# Nanobody substitutions against ribosomal protein bL27

Target, large ribosomal subunit protein bL27: MAHKKGQGSVKNGRDSKPKRRGVKIYGGQAVKQSGIIVVQCGTKYAPGRFVRRASNDFLYATTAGKVYFDQGGKRVNVTPDDATVTTV

Starting nanobody binder, numbered sequentially along the chain: EVQLQESGGGLVQAGGSLRLSCAASGSFDDALMMGWYRQAPGKQREVVAVIDDDGTIDYVDSVKGRFTISRDNAKNTVYLQMNSLKPEDTAVYYCNVLIRGDGMRQEWGKGTLVTVSS

This is the structural model for those sequences.
């Protein structure tokens, strides 16, 4: 019998497909340098400003900043953080 | 294992020019991205320019048209030609590389001071 705590096993049965949807950081959200913005199998999203494509087609930020999308949501960009006063 | 050696900083009058250099040496497979960052007193470190191994370049808007980044892949060296310098460009400039090895890893130089007097 299921001895898992509370949940039916259906919820996490691992029949789910690998992630294909694959945006991890949405427009307006912050990203760290080298942070992954998009996980993809192929080139559904294109790299724009301060974004590059890794060898596995993931898109990552080349610098810290704020993510935005253009070209109808198909190109991923980062606006670098301003040089604000250091809070330490 | 990786060492970054910056040079070229100094004192210059507004409107002047400087050229920074940074050579990467040591044990690594590839320098995927090389770039320059700067930190002015009391401010956070900010990106200035980056250039990937294919030669694709991004500049922060405040330096676009005034600064030029380039790299010599054979020497693993990145350069920053800074023209039309302004007092607000005064900062410590740091070389940064993104290295392929056991995944992607960043390395930083020690920094070189650029002072632009009005």

All structures and changes in binding described here come from computation, not measurement.

## Round 1: V50S+L98F

Once V50S+L98F is made, the binder is predicted to grip the target far more loosely than the parent, here the starting design. In the parent, CDR2 residue V50 rests against target F50, and CDR3 residue L98 against target Y60. The variant cannot be placed reliably on the target. Serine gives up nonpolar surface and phenylalanine needs more room, so either could be responsible. The parent stays.

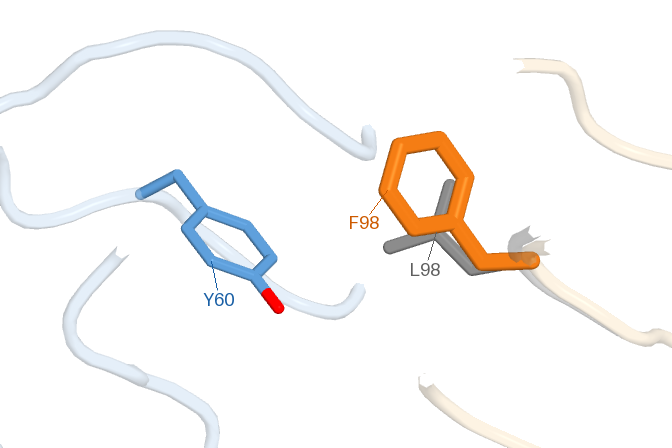
L98F near target Y60, with the variant laid onto the parent's pose, the old side chain gray, the new one orange and target residues blue. The close-ups each come from a single predicted structure, whose polar contacts are dashed; the text goes by what most predictions agree on, which may be fewer bonds.

## Round 2: D58S

I'd call D58S a predicted loser for binding the target. Binder D58, in CDR2, lies against target R49 and F50, hydrogen-bonds to the F50 backbone and forms a salt bridge with target R52. With serine, no dependable binding geometry emerges. A shorter, neutral side chain probably serves this arginine-flanked site less well than a carboxylate, and D58 is retained.

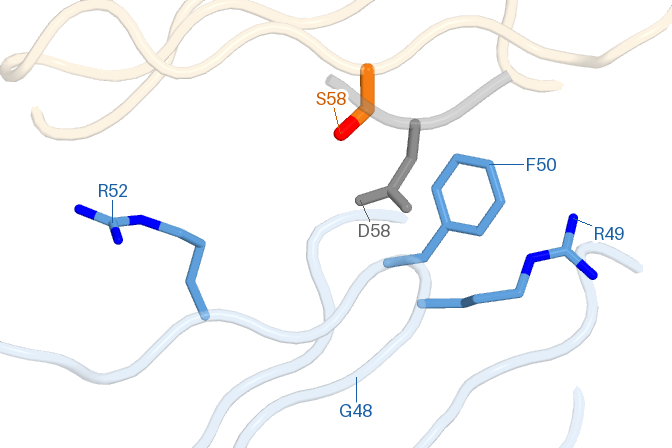
D58S beside target G48, R49, F50 and R52.

## Round 3: D52S

Against the target, the D52S variant is predicted to perform better than the parent. Binder D52, in CDR2, forms a salt bridge with target R52. Serine still touches that arginine, and neighboring binder D53 takes up the charge pairing. Elsewhere, framework K43 and Q44 lose their backbone hydrogen bonds to target T86, and binder Q106 loses packing against target Q33.

The loop may simply meet the arginine more comfortably through D53, although the contacts alone do not establish why binding should improve. D52S is carried forward.

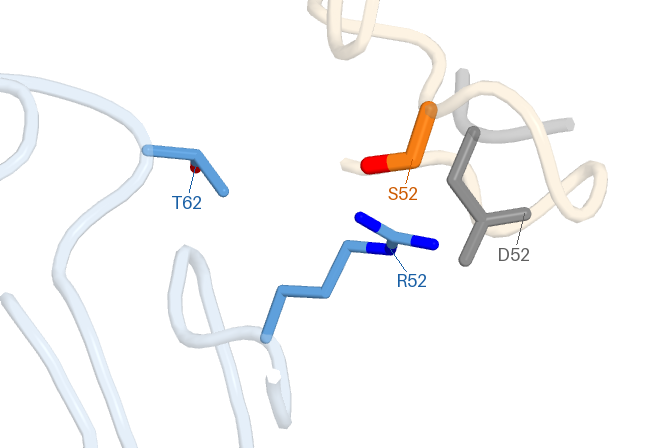
D52S with target R52 and T62.

## Round 4: M33I

With M33I, predicted binding improves. In this parent, CDR1 residue M33 only grazes target Q33 and T62, whereas isoleucine settles against T62. Its branched side chain has fewer conformations than methionine and plausibly presents a steadier nonpolar surface to the threonine. M33I joins D52S in the parent.

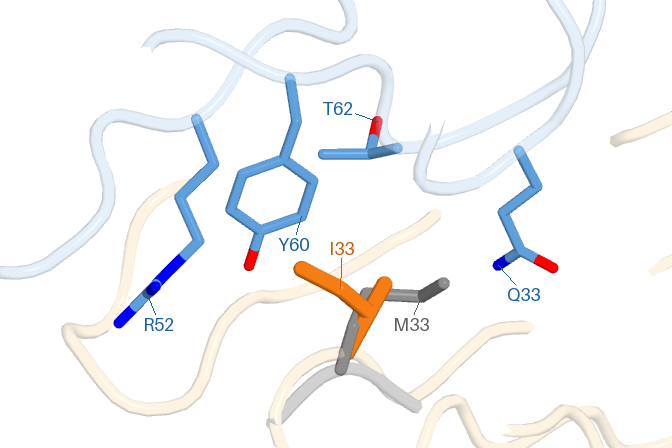
M33I among target Q33, R52, Y60 and T62.

## Round 5: M104I+Q106E

In the model, M104I+Q106E appears to boost binding. Both positions are in the binder's CDR3. M104 leans on target S34, which isoleucine only brushes. Q106 both packs against target Q33 and hydrogen-bonds to it, while glutamate keeps just the packing. These thinner contacts do not explain the gain, and neither substitution can be credited separately. Both are carried forward.

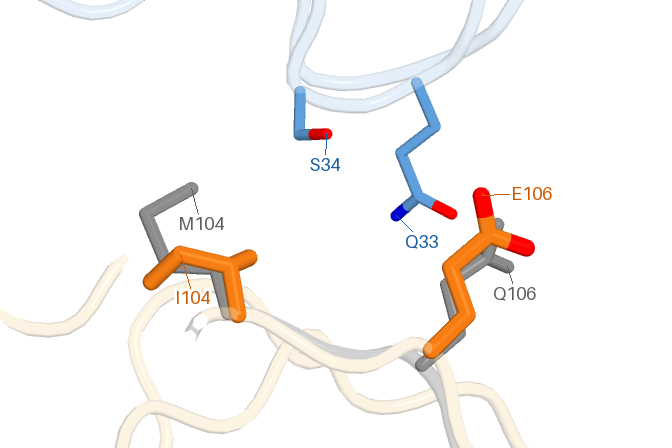
Q106E and M104I near target Q33 and S34.

## Round 6: Y59F

Variant Y59F behaves computationally as a binder equivalent to the parent. This CDR2 position hydrogen-bonds to target R49 through its own backbone, and phenylalanine preserves that bond. The tyrosine hydroxyl therefore seems to add little at the interface. With nothing gained, the parent keeps Y59.

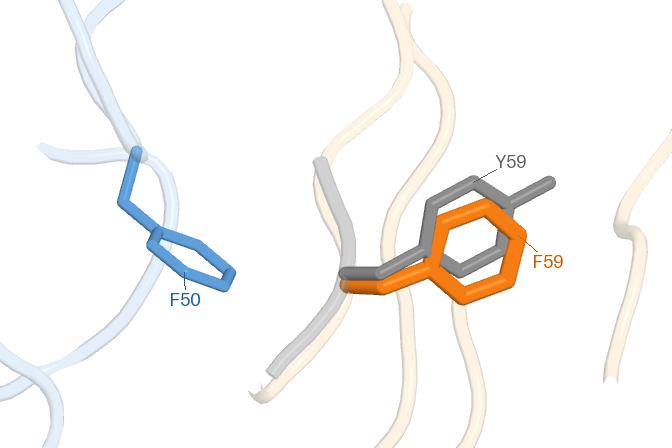
Y59F near target F50.

## Round 7: D54W+N96H

Once D54W+N96H is made, the binder is expected to hold the target much more loosely than the parent does. Binder D54, in CDR2, makes only glancing contact with target R52, while N96, in CDR3, hydrogen-bonds to target Q33. The variant has no trustworthy placement. Tryptophan adds bulk and removes a negative charge, and histidine changes the hydrogen-bonding geometry, but their effects cannot be separated here. Both are dropped.

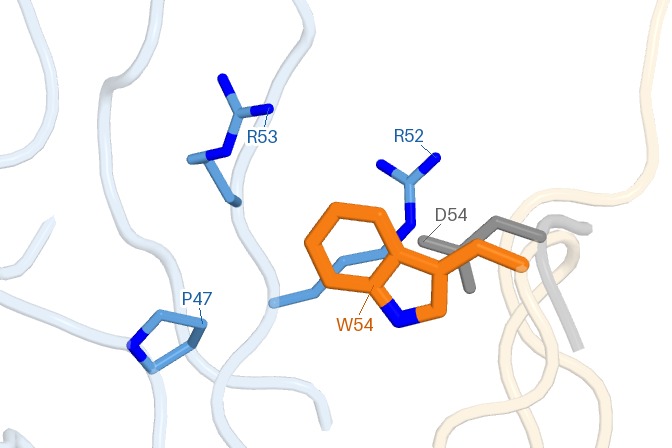
D54W near target P47, R52 and R53.

## Round 8: N96Y

I'd call N96Y a heavy loser for predicted binding. Tyrosine lies against target Q33 but lacks the hydrogen bond that asparagine makes to it. Framework Y37 picks up a hydrogen bond to Q33, while binder E106 loses its packing there. The replacement contacts evidently fall short, suggesting that position 96 needs a compact polar group placed to meet the glutamine amide. N96 stays.

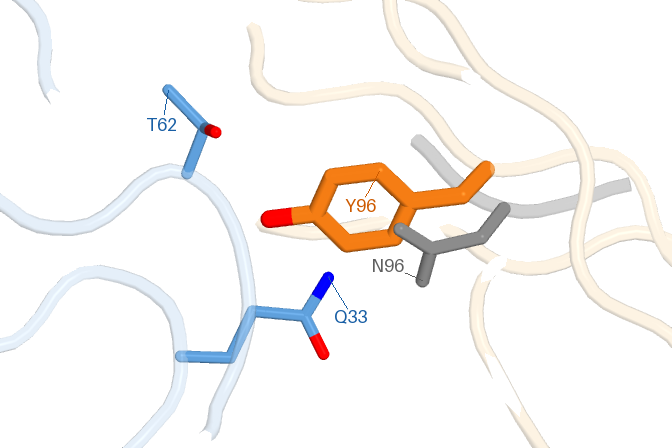
N96Y with target Q33 and T62.

## Round 9: I33P

Against the target, the I33P variant is computed to perform worse than the parent. Proline still contacts target T62, as isoleucine does. Binder L98 also gains packing against target Q33, and binder I104 against target S34, so the contacts do not account for the decline. Proline removes a backbone NH and restricts the chain, which may strain the end of CDR1. I33 is kept.

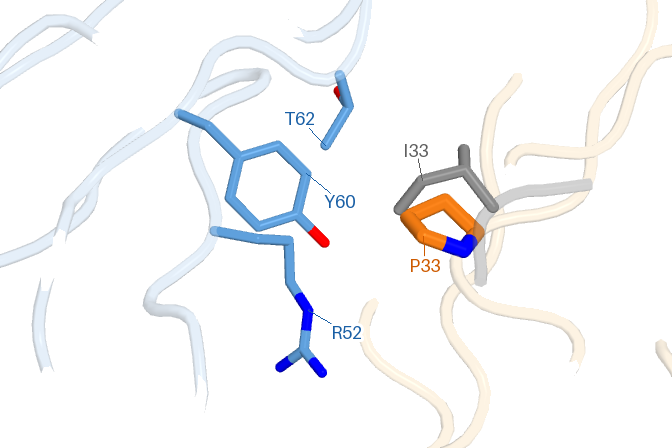
I33P among target R52, Y60 and T62.

## Round 10: D53S

With D53S, predicted binding holds steady. Binder D53 forms a salt bridge with target R52, and serine makes no lasting target contact. However, binder D54 takes over the salt bridge, while binder S52 and T56 close in on the same arginine. CDR2 seems able to supply the negative charge from more than one position. The parent is unchanged.

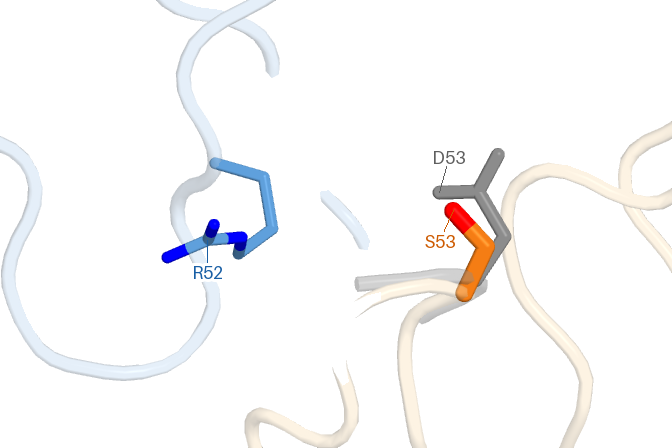
D53S beside target R52.

## Round 11: D58Y+E106D

By the calculation, D58Y+E106D appears to compromise binding severely. In the parent, binder D58 sits against target R49 and F50 and hydrogen-bonds to the F50 backbone, while binder E106 rests on target Q33. The variant finds no convincing pose. Replacing the small carboxylate at 58 with a ring is a likely cause, given round 2, though shortening the side chain at 106 may contribute. Neither is kept.

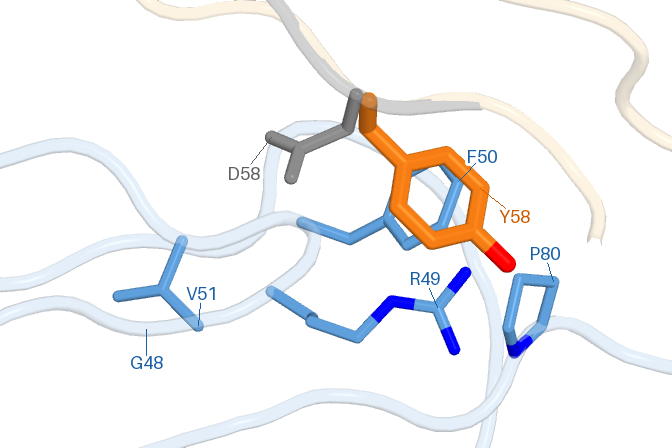
D58Y near target G48, R49, F50, V51 and P80, with the variant laid onto the parent's pose.

## Round 12: I33A+D53N

Variant I33A+D53N is modelled as a compromised binder. Alanine loses isoleucine's contact with target T62, and asparagine loses aspartate's salt bridge to target R52. Binder D54 again takes over that bridge, and binder S52 packs against the arginine. Binder Y37 gains a hydrogen bond to target Q33, while binder L98 comes away from target S34.

Since round 10 tolerates a neutral residue at 53, the lost bulk at 33 is the likelier cause, though this pair does not isolate it. The parent stays.

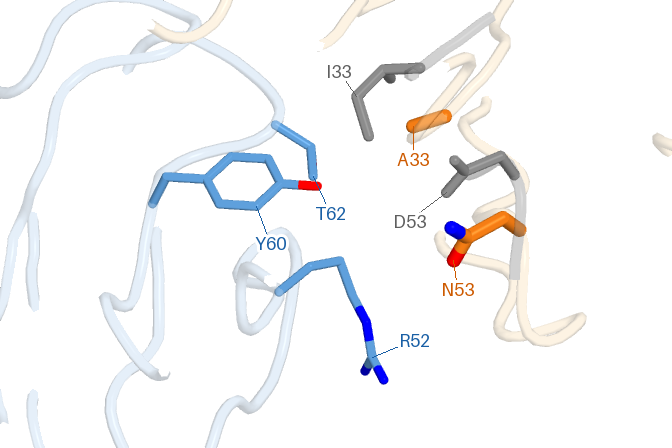
I33A and D53N with target R52, Y60 and T62.

## Round 13: D54Y+E106Q

Once D54Y+E106Q is made, the binder is predicted to grip the target more loosely than the parent does. Tyrosine at 54 packs against target R52, which aspartate only skims. Glutamine at 106 makes a fainter contact with target Q33 than glutamate does. The pair also removes two negative charges facing a basic protein, which could outweigh the new packing. Both substitutions are discarded.

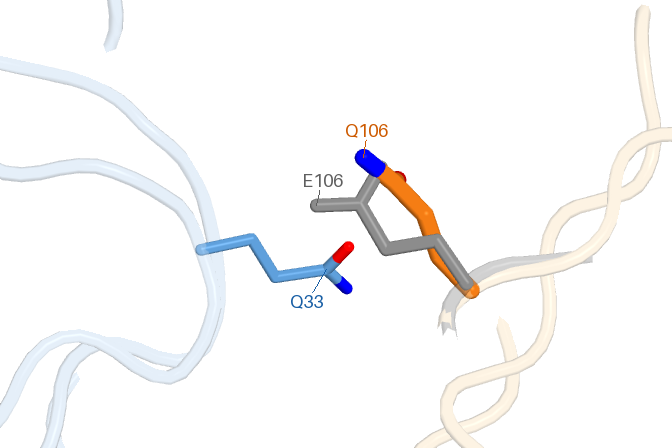
E106Q beside target Q33.

## Round 14: D58F+L98Y

I'd call D58F+L98Y a loser by a wide margin in the predictions. Phenylalanine cannot reproduce the side-chain hydrogen bond from binder D58 to the target F50 backbone. Tyrosine enlarges binder L98, which in the parent fits against target S34 and Y60. No reliable complex is obtained. This echoes rounds 1 and 11, but an aromatic residue is never tested alone at either position. The parent stands.

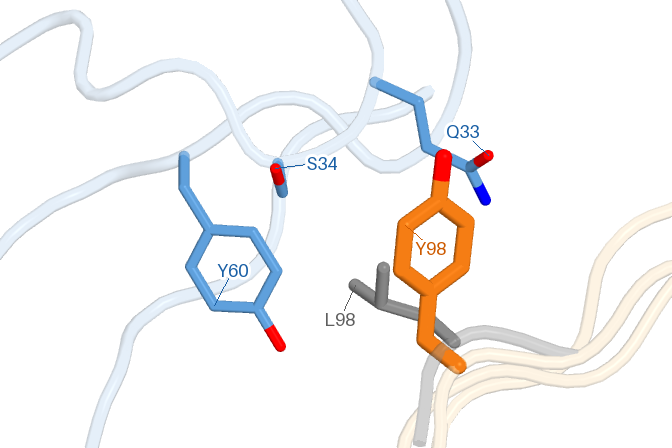
L98Y near target Q33, S34 and Y60, with the variant laid onto the parent's pose.

## Round 15: D53W

Against the target, the D53W variant is expected to perform worse than the parent. Tryptophan gives up the salt bridge to target R52 and finds no stable contact of its own. Binder D54 steps in on the arginine, and binder E106 loses its packing against target Q33. Serine loses the same bridge without penalty in round 10, so the large hydrophobic ring is probably the problem, more than the missing charge. D53 remains.

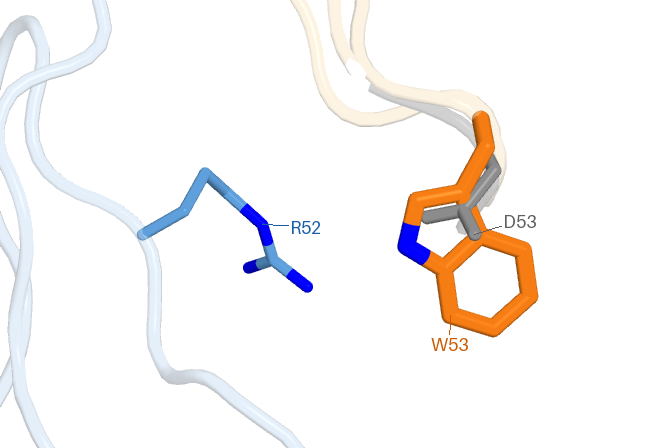
D53W beside target R52.

## Round 16: N96A

With N96A, predicted binding weakens sharply. Alanine removes the hydrogen bond from binder N96 to target Q33 and makes no persistent contact in its place. Crowding could explain the tyrosine result in round 8, but it cannot explain this one. Together they point to the asparagine's hydrogen bond as an important part of the interface. N96 is retained.

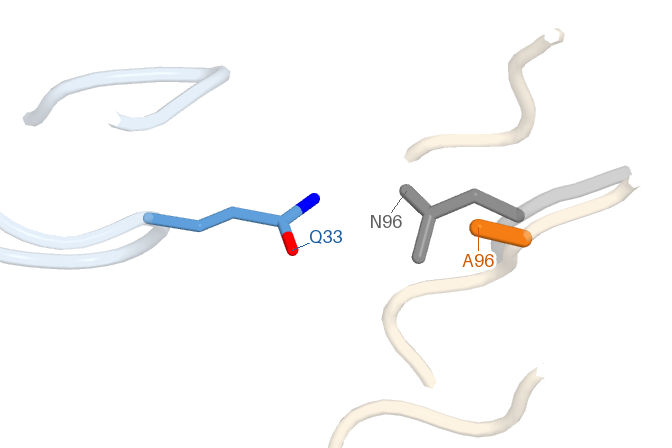
N96A beside target Q33.

## Round 17: I57T+E106S

In the model, I57T+E106S appears to strengthen binding. Binder position 57, in CDR2, has no consistent target contact as either isoleucine or threonine. At 106, glutamate's packing against target Q33 gives way to a hydrogen bond from serine, and binder S52 gains packing against target R52. The short hydroxyl side chain may suit the glutamine well, but an indirect effect of T57 on CDR2 cannot be excluded. Both are carried forward.

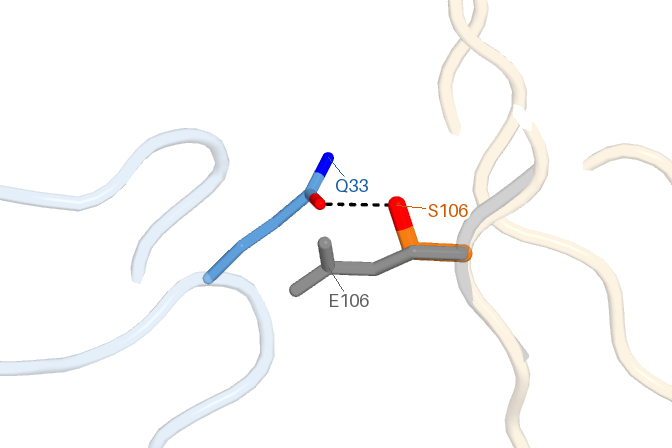
E106S beside target Q33.

## Round 18: L32F+I33H

Variant L32F+I33H is predicted to be a badly compromised binder. In CDR1, position 32 only brushes target Y60 with either side chain. Histidine at 33 keeps the packing against target T62 and adds a hydrogen bond to its backbone. However, binder D53 loses its salt bridge to target R52 and binder L98 leaves target S34, while binder T56 gains contact with the arginine. Adjacent rings may shift the neighboring loops at a cost greater than the new bond repays. Both are dropped.

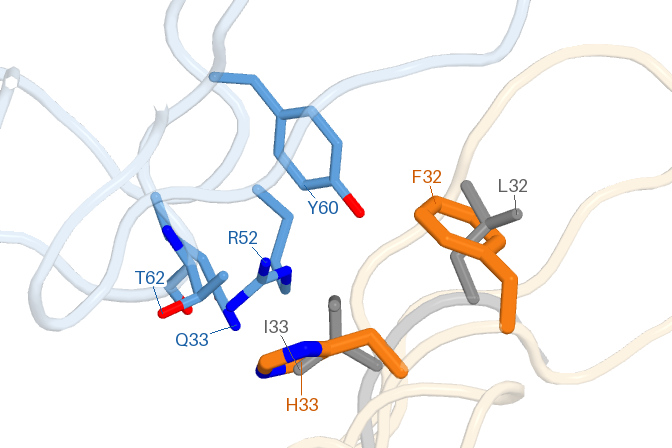
I33H and L32F among target Q33, R52, Y60 and T62.

## Round 19: S52D+T56S

Once S52D+T56S is made, the binder is expected to grip the target about as tightly as the parent does. Aspartate at 52 trades serine's hydrogen bond to target R52 for a salt bridge and keeps the packing. S56 adds a backbone hydrogen bond to that arginine, where T56 has no regular contact. The advantage of serine in round 3 may therefore depend on context, or T56S may offset its reversal. The parent is kept.

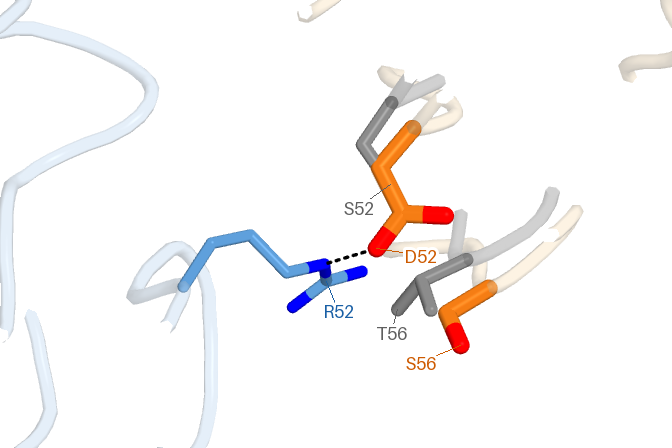
S52D and T56S beside target R52.

## What this target wants from a binder

The best design comes from round 17 and carries M33I+D52S+I57T+M104I+Q106S relative to the start. It is predicted to bind far better than the starting nanobody, with moderate confidence in the modelled interface.

Final sequence: EVQLQESGGGLVQAGGSLRLSCAASGSFDDALIMGWYRQAPGKQREVVAVISDDGTTDYVDSVKGRFTISRDNAKNTVYLQMNSLKPEDTAVYYCNVLIRGDGIRSEWGKGTLVTVSS

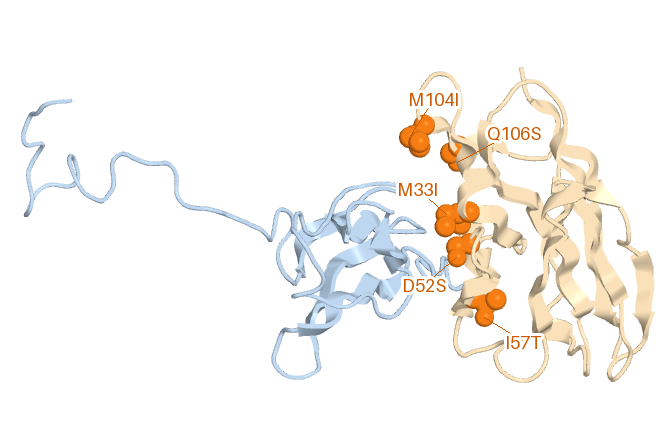
The whole final complex, with the target pale blue, the binder pale orange and side chains that differ from the start as orange spheres.

The predictions favor small polar partners for target Q33. Binder N96 has the clearest support, since both alanine and tyrosine are very costly there. S106 also hydrogen-bonds to Q33, although its benefit is seen only alongside T57.

Around target R49, F50 and R52, the predictions favor an acidic CDR2 surface. Binder D58 reaches the F50 backbone, and every variant replacing it fares worse. R52 pairs with a carboxylate that can come from binder position 52, 53 or 54, with S52 and D53 in the best design. R49 meets the backbone of binder Y59, where phenylalanine serves equally well, and forms a salt bridge with framework D61.

Nonpolar contacts in the model come from medium-sized aliphatic side chains: binder I33 on target T62, V47 and V50 on target F50, and L98 against target Q33 and S34. The framework also contributes Y37, hydrogen-bonded to target T63, and K43, resting on target V85, though these positions are untested.

The predictions argue against replacing binder N96 or D58, putting proline at 33 or putting tryptophan at 53. Every variant that introduces a ring at binder position 32, 33, 54, 58 or 98 also loses ground, but apart from I33P that evidence comes from paired substitutions.